# Nanobody designs against a cyanobacterial DUF4377 domain-containing protein

Target, a DUF4377 domain-containing protein from Cyanophyceae: MLSALLGLGTVAIAACTAPEESAETSPDAEIVTLYVGPEKVECVGVAPQQCLQVRYSLADEYELFYSSINGFNYEPGYEYELIVQKTPVENPPADASSIEWTLVDVGSQTPAETNP

Starting nanobody, numbered sequentially along the chain: QVQLQESGGGTVQPGGSLKLSCSAAPEIASRLKIMGWFRQAPGQEREFVAGILRSGGFTYYADSVKGRFTISRDNAMNAVYLQMNSVKAEDTAVYYCAAAERVGRVSRPEDYDYWGQGTQVTVSS

In silico complex, binder last:
Amino acid sequence: MLSALLGLGTVAIAACTAPEESAETSPDAEIVTLYVGPEKVECVGVAPQQCLQVRYSLADEYELFYSSINGFNYEPGYEYELIVQKTPVENPPADASSIEWTLVDVGSQTPAETNP
Amino acid sequence: QVQLQESGGGTVQPGGSLKLSCSAAPEIASRLKIMGWFRQAPGQEREFVAGILRSGGFTYYADSVKGRFTISRDNAMNAVYLQMNSVKAEDTAVYYCAAAERVGRVSRPEDYDYWGQGTQVTVSS
């Protein structure tokens, strides 16, 4: 009797779909430039979290950004200029954002200057 | 002189197909962030049809054309295309190519910097 059925465990790697390409369903989309600062700060949204600091113009001061930006791989220590898509969320859940933010392009990513 | 040039308009039967083309002049093409199509029927406001971003593969459609029209682009030719399938009488309009160097709202005509002269599409049995 041959009984060597050592099954290799199947690693189910979830296929990551890039949802940014499917944004064609919303003619209400708006494309904006978003400037992101080099540090997250503590904030309280739905729960305690770390917030991006953003500004919508170089003339503005940074403000807290409680949302996430789909497709954006944030790294601390950089100042970013992002091109992002804002899409309204239909019937958002209570206490959820009414805006979905999606990265279109990284316009610039510049190391923040640090003095030793 | 002409910065956006449409072509491909004409008469088509209901349920038929038509493909519109729009070329951007070389002197503006590299600055464009979005190209797209609007349409205007007599007595109506100009309405958004479809748009495509230069990067990221993002496309946008008015609800009235979603699933029937497809926008695409050819980077080598600085051109965009609108494939119109399953056309209906309400698709009859002048179709305008539009483009912008910076885009706010995708469906807002006031946010577009360049406009073609328009090409007539008539859906008639």
């Amino acid at each position: 009797m041959l009984s060597a059925l050592l099954g290799l465990g199947t690693v189910a790697i979830a296929a990551c779909t890039a949802p940014e390409e499917s944004a064609e369903t919303s003619p209400d989309a708006e494309i904006v430039t978003l400037y992101v600062g080099p540090e997250k700060v503590e904030c309280v949204g739905v729960a305690p979290q770390q917030c991006l600091q953003v500004r919508y113009s170089l003339a503005d001061e940074y403000e807290l950004f409680y949302s996430s930006i789909n497709g954006f791989n944030y790294e601390p220590g950089y100042e970013y200029e992002l091109i992002v898509q804002k899409t309204p969320v239909e019937n958002p859940p209570a206490d959820a954002s009414s805006i979905e933010w999606t990265l279109v392009d990284v316009g610039s990513q510049t190391p923040a200057e640090t003095n030793p | 002189q002409v910065q956006l040039q449409e072509s491909g308009g004409g008469t088509v039967q209901p349920g038929g197909s038509l493909k519109l083309s729009c070329s951007a002049a070389p002197e503006i093409a590299s600055r464009l962030k979005i190209m797209g199509w609007f349409r205007q029927a007599p007595g109506q406001e100009r309405e958004f049809v479809a748009g495509i971003l230069r990067s990221g593969g993002f496309t946008y459609y008015a609800d009235s054309v979603k699933g029937r029209f497809t926008i695409s682009r050819d980077n080598a030719m600085n051109a965009v295309y609108l494939q119109m399938n399953s056309v209906k009488a309400e698709d009859t309009a002048v179709y305008y190519c539009a483009a912008a160097e910076r885009v706010g709202r995708v469906s807002r005509p006031e946010d577009y910097d360049y406009w073609g002269q328009g090409t007539q599409v008539t859906v008639s049995s």

All structures and binding effects here came from prediction rather than measurement.

## 1. Gly104Ser

Gly104Ser, in the binder's CDR3, was predicted to render it less potent than its parent, the starting nanobody. Neither could be placed reliably on the target, so contacts offered no explanation. The change was dropped.

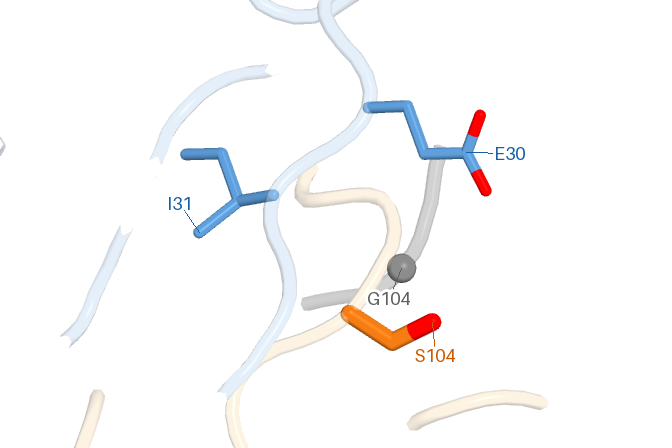
Gly104Ser near target Glu30 and Ile31, with the old side chain gray, the new one orange and target residues blue. These views use one predicted model apiece and draw its polar contacts as dashes; only those that persist from model to model count as bonds in the text.

## 2. Leu32Ile, Lys33Arg and Gly104Ser

With Leu32Ile and Lys33Arg in CDR1 alongside Gly104Ser, the modelled complex seemed more loosely bound. The CDR1 changes preserved hydrophobicity and charge, respectively, but the binding position remained uncertain and the loss unexplained. None was kept.

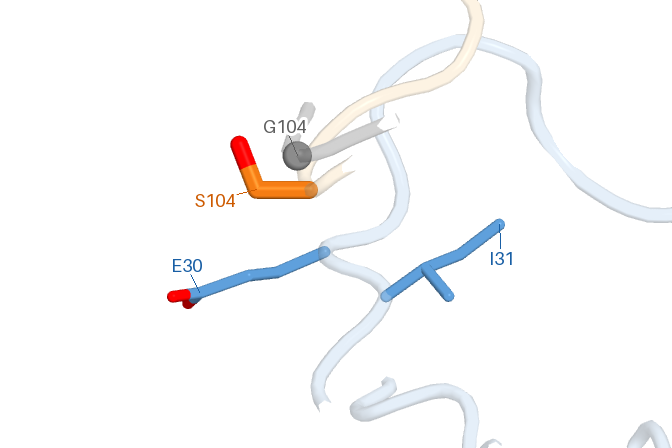
Gly104Ser near target Glu30 and Ile31.

## 3. Tyr60Phe

Tyr60Phe, in CDR2, appeared to leave predicted affinity lower. It removed a hydroxyl, but without a dependable structure for either complex, no lost interaction could be identified. The starting nanobody remained the parent.

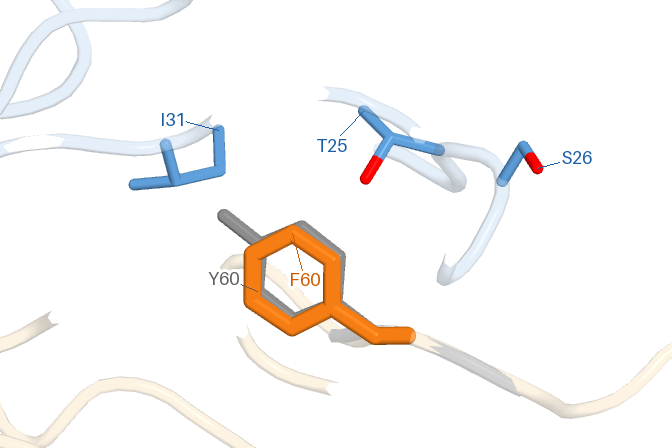
Tyr60Phe near target Thr25, Ser26 and Ile31, with the old binder overlaid on the new pose.

## 4. Leu53Tyr and Ser55His

By the model's reckoning, the CDR2 variant carrying Leu53Tyr and Ser55His was a stronger binder than the parent. A well-defined complex emerged, with Tyr53 lying against target Ile83, Val104 and Asp105 and hydrogen-bonding to that aspartate, which His55 also contacted.

Tyrosine plausibly suited this patch of strands because its ring could cover the hydrophobic residues while its hydroxyl reached the acid. The two changes were not tested separately, and both passed into the new parent.

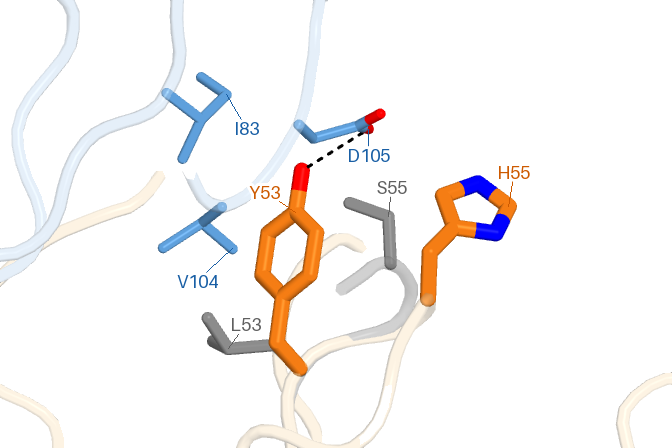
Leu53Tyr and Ser55His near target Ile83, Val104 and Asp105, with the old binder overlaid on the new pose.

## 5. Val106Gly and Ser107Gly

In this model, Val106Gly and Ser107Gly in CDR3 left the binder far worse at binding. The parent's Val106 had rested on target Ile31, while Ser107 grazed target Pro27 and Asp28. The glycines removed both side chains and may have loosened the loop. The pose became uncertain, and the pair was dropped.

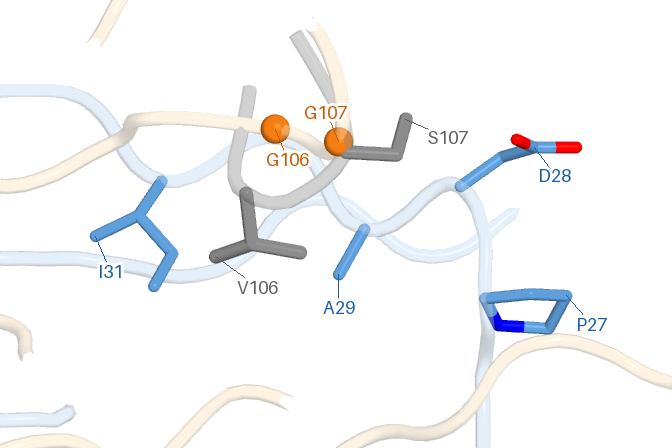
Val106Gly and Ser107Gly near target Pro27, Asp28, Ala29 and Ile31, with the variant overlaid on the parent's pose.

## 6. Tyr53Lys and Thr59Leu

Tyr53Lys and Thr59Leu, both in CDR2, were predicted to make the binder much less potent. Lysine could in principle pair with target Asp105, but lacked the ring that had covered target Ile83 and Val104. Thr59 had only brushed target Ala23 and Thr25, making position 53 the likelier cause. No reliable complex remained, and neither change was kept.

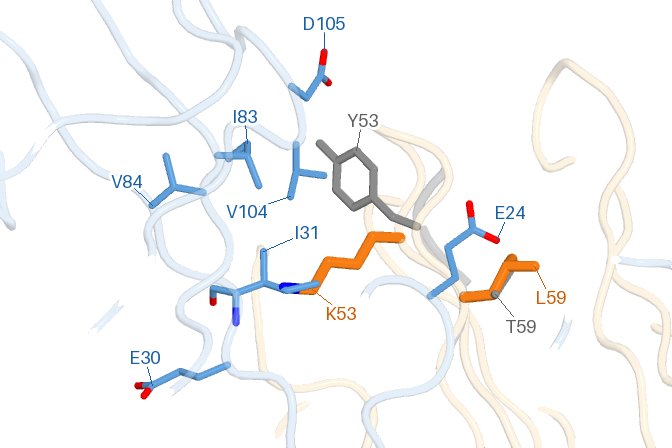
Tyr53Lys and Thr59Leu near target Glu24, Ile83, Val104 and Asp105, with the variant overlaid on the parent's pose.

## 7. Phe58Leu and Tyr60Asp

With Phe58Leu and Tyr60Asp in CDR2, the predicted complex seemed far more loosely bound. Phe58 had contacted target Gln85, Thr102 and Val104, while Tyr60 lay against target Ala29 and Ile31 and hydrogen-bonded to Gln85. Placing an acid at that nonpolar contact, near target Asp28 and Glu30, may have been costly. The pose was no longer well defined, and both changes were discarded.

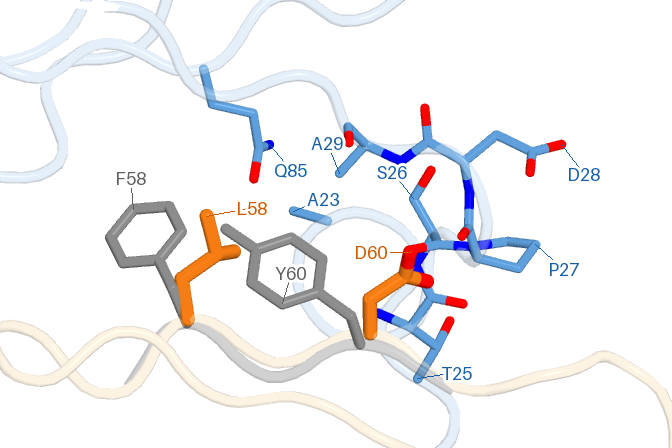
Phe58Leu and Tyr60Asp near target Thr25, Asp28, Ala29 and Gln85, with the variant overlaid on the parent's pose.

## 8. Tyr53Arg and Ser107Tyr

Tyr53Arg and Ser107Tyr appeared to leave computed affinity much lower. Arginine offered a charge for target Asp105 but gave up the aromatic ring, while tyrosine added bulk beside target Pro27 and Asp28. Either could have cost the binder its settled position, and the parent stood.

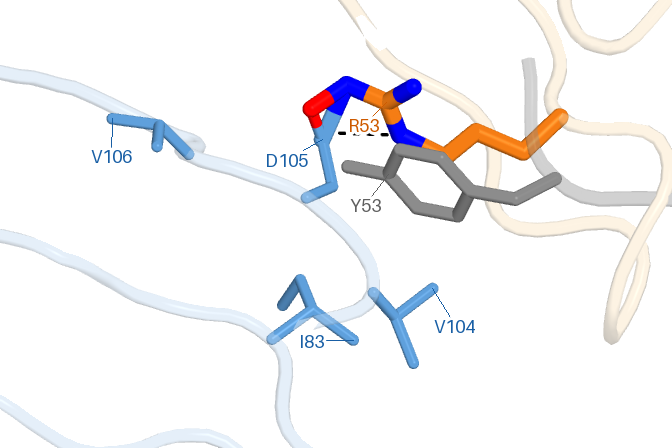
Tyr53Arg near target Ile83, Val104, Asp105 and Val106.

## 9. Tyr53Leu and Gly104Ser

The model judged the variant with Tyr53Leu and Gly104Ser a far weaker binder, and could not place it with confidence. Leucine lacked both the ring and the hydroxyl used at target Ile83, Val104 and Asp105. The parent's Gly104 had hydrogen-bonded to target Ile31 through their backbones, which serine could in principle also do. That pointed to the lost tyrosine without isolating it. Neither change was retained.

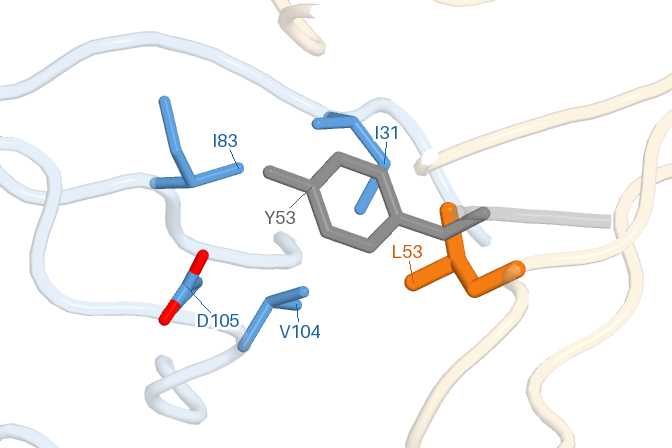
Tyr53Leu near target Ile31, Ile83, Val104 and Asp105.

## 10. Tyr60Phe

In this model, Tyr60Phe on the current parent left the binder much worse at binding. Phenylalanine retained a ring for target Ala29 and Ile31 but could not hydrogen-bond to target Gln85. The complex became uncertain, suggesting that this parent's pose relied on the hydroxyl. Tyr60 stayed.

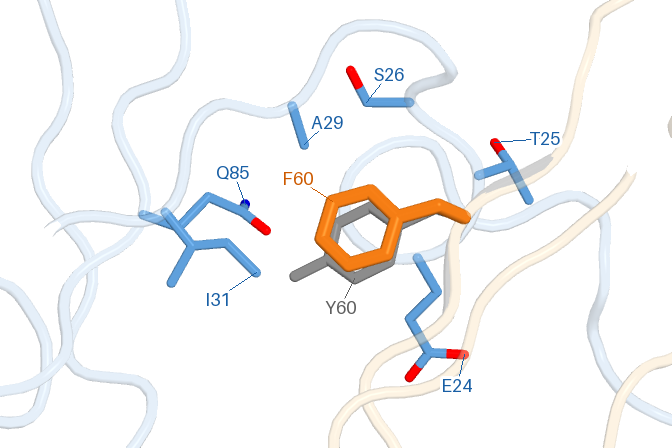
Tyr60Phe near target Ala29, Ile31 and Gln85, with the variant overlaid on the parent's pose.

## 11. His55Arg, Val106Met and Ser107Phe

His55Arg, Val106Met and Ser107Phe together were predicted to render the binder far less potent. Longer or bulkier side chains replaced His55 at target Asp105, Val106 at target Ile31, and Ser107 beside target Pro27 and Asp28. Crowding was a possible cause, but no dependable structure remained to show where. All three were dropped.

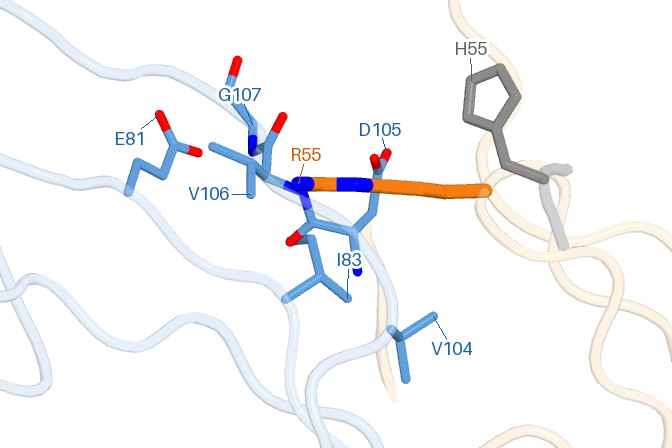
His55Arg near target Glu81, Ile83, Val104 and Asp105, with the variant overlaid on the parent's pose.

## 12. Tyr53Leu, Gly57Ala and Tyr60Gly

With Tyr53Leu, Gly57Ala and Tyr60Gly in CDR2, the modelled complex seemed much more loosely bound. Gly57 had made no consistent contact, so the uncertain pose more likely reflected the loss of both tyrosines and their hydrogen bonds to target Asp105 and Gln85. The parent was unchanged.

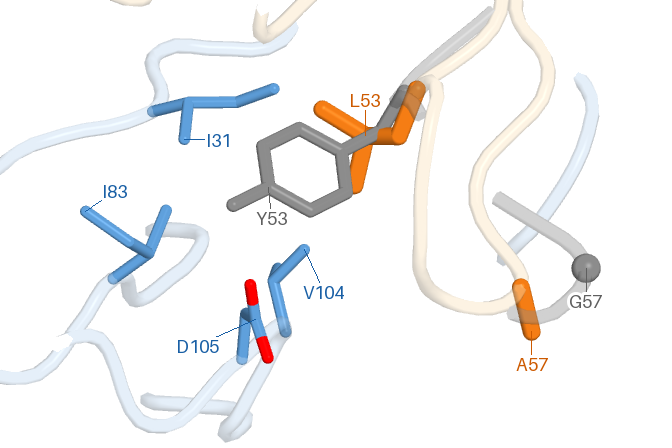
Tyr53Leu and Gly57Ala near target Ile31, Ile83, Val104 and Asp105, with the variant overlaid on the parent's pose.

## 13. Val103Asn

Val103Asn, in CDR3, seemed to leave predicted affinity about where it was. Valine had contacted target Ile31 and Val32, whereas asparagine kept only Ile31. Binder Tyr53 lost its contact and hydrogen bond with target Asp105, but it and binder Ile34 gained contact with Ile31, and binder Tyr61 formed a backbone hydrogen bond with target Thr25. These shifts may have offset one another. The parent kept Val103.

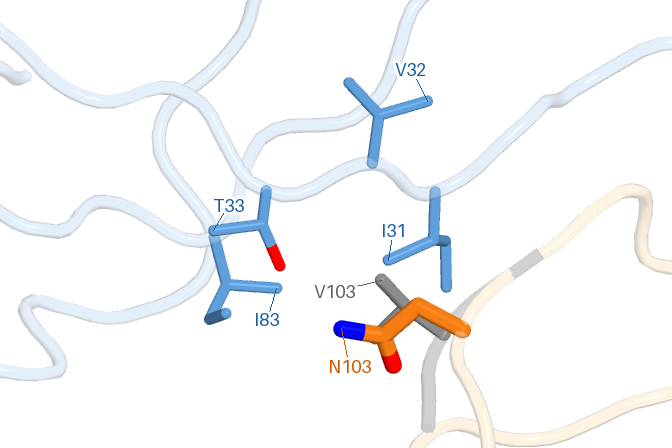
Val103Asn near target Ile31, Val32, Thr33 and Ile83.

## 14. Tyr60Ile

By the model's reckoning, the Tyr60Ile variant was a far weaker binder than the parent. Isoleucine offered a nonpolar surface for target Ala29 and Ile31 but, like phenylalanine, no hydrogen bond to target Gln85. Hydrophobicity alone apparently could not hold this pose, and the change was dropped.

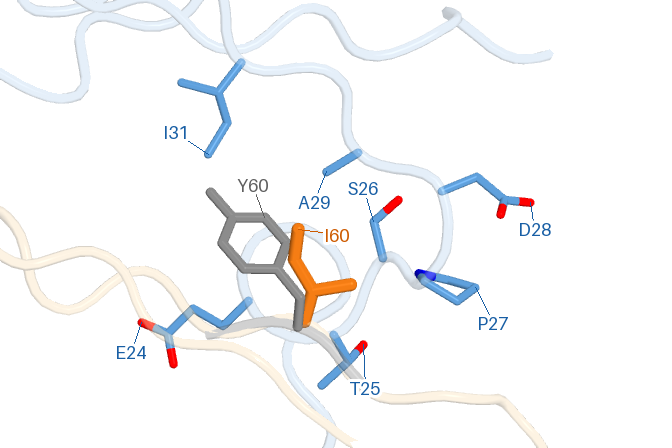
Tyr60Ile near target Thr25, Pro27, Ala29 and Ile31, with the variant overlaid on the parent's pose.

## 15. Gly57Leu and Arg105Phe

In this model, Gly57Leu in CDR2 and Arg105Phe in CDR3 left the binder better at binding. Phe105 kept the arginine's contact with target Glu30 but gave up the salt bridge, and Leu57, like the glycine, made no consistent contact. The contacts did not explain the gain, though the salt bridge was apparently dispensable. Both changes entered the new parent.

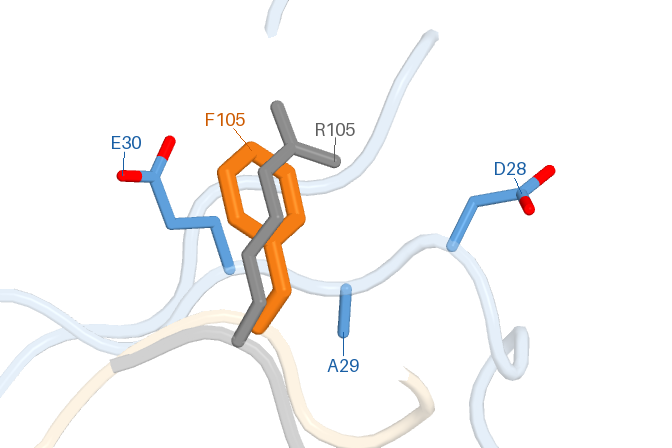
Arg105Phe near target Asp28, Ala29 and Glu30.

## 16. Tyr53Arg and Phe58Met

Tyr53Arg and Phe58Met were predicted to make the binder much less potent. Flexible chains replaced two rings that had both touched target Val104, and the binder could no longer be placed reliably. The result matched the other designs that replaced Tyr53, although methionine may have contributed. Neither was carried forward.

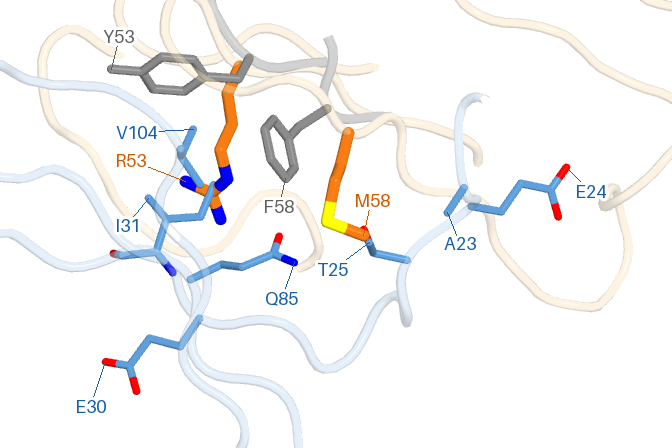
Phe58Met and Tyr53Arg near target Thr25, Ile31, Gln85 and Val104, with the variant overlaid on the parent's pose.

## 17. Tyr60Phe, Gly104Ser and Phe105Arg

With Tyr60Phe, Gly104Ser and Phe105Arg, the predicted complex seemed more tightly bound. The pose shifted, and Phe60 lay against target Thr25, Ser26, Pro27 and Val104 in place of the tyrosine's partners, Ala29, Ile31 and Gln85. Ser104 kept the backbone hydrogen bond with target Ile31. The restored Arg105 contacted target Asp28 rather than Glu30, hydrogen-bonding to its backbone.

Elsewhere, binder Lys33 reached target Ile83, His55 gained a hydrogen bond with target Asp105, and Phe58 traded target Gln85 for Thr25. Binder Tyr53 lost its hydrogen bond to Asp105, and Val103 left target Ile31.

Tyr60Phe and Gly104Ser had each lowered predicted binding alone in earlier parents. The new arrangement probably removed the need for a hydroxyl at position 60, but no single change could be credited. All three were kept.

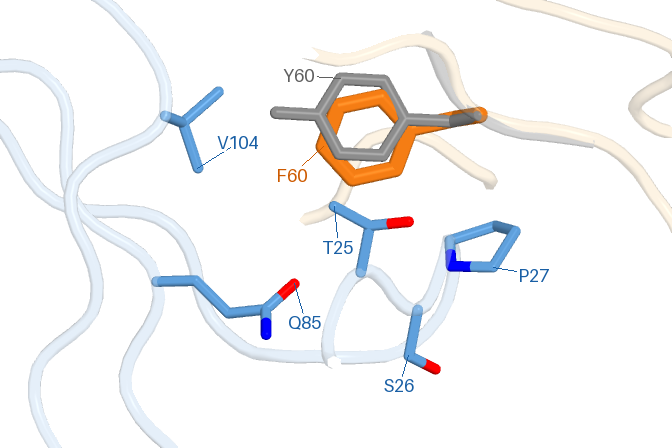
Tyr60Phe near target Thr25, Ser26, Pro27, Gln85 and Val104, with the old binder overlaid on the new pose.

## 18. Phe58Ala

Phe58Ala appeared to leave predicted affinity higher. The ring had contacted target Thr25, Leu103 and Val104, whereas alanine touched only Val104. Fewer contacts did not explain a gain, though a small side chain may have eased the fit in the shifted pose. The change was kept.

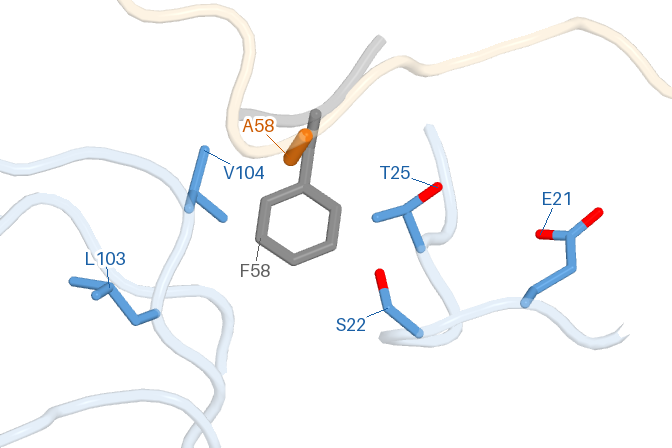
Phe58Ala near target Thr25, Leu103 and Val104.

## What the predictions favored

Design 18 was the best overall, with a confidently modelled interface and far stronger predicted binding than the start. It carried Leu53Tyr, Ser55His, Gly57Leu, Phe58Ala, Tyr60Phe and Gly104Ser.

Final sequence: QVQLQESGGGTVQPGGSLKLSCSAAPEIASRLKIMGWFRQAPGQEREFVAGIYRHGLATFYADSVKGRFTISRDNAMNAVYLQMNSVKAEDTAVYYCAAAERVSRVSRPEDYDYWGQGTQVTVSS

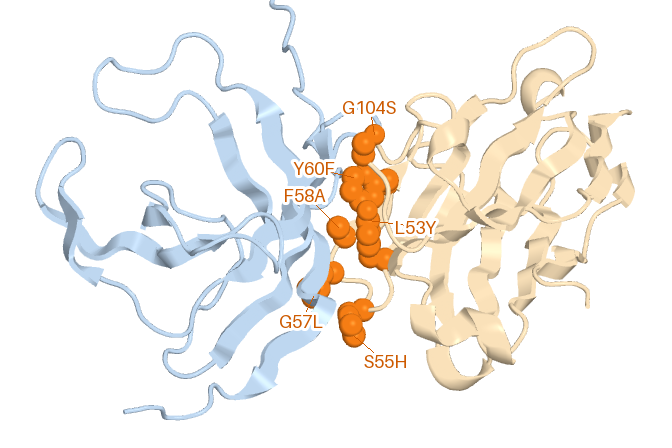
The final complex, with the target pale blue, the binder pale orange and side chains differing from the start as orange spheres.

On the target's strands, the predictions favored covering Ile83, Val104 and Asp105 with tyrosine at binder position 53. Binder His55 supplied hydrogen bonds to Asp105 and the backbone of target Val106, while Lys33 touched Ile83 and Leu57 touched Asp105. At binder position 58, alanine was preferred to phenylalanine in the final pose.

Along the target stretch from Thr25 to Ile31, they favored nonpolar contact combined with backbone hydrogen bonds. Binder Phe48, Phe60 and Val106 gathered around Pro27. Binder Thr59 hydrogen-bonded to Thr25, Ser104 to Ile31, Arg105 to Asp28, and Val106 and Ser107 to Pro27. Position 60 appeared to need an aromatic ring, with a hydroxyl when it faced target Gln85.

The predictions argued against replacing binder Tyr53 with leucine or a basic residue, and against glycines or bulkier side chains at binder positions 106 and 107, though these were tested only in combinations. Adding positive charge near target Asp105 never made up for the accompanying losses.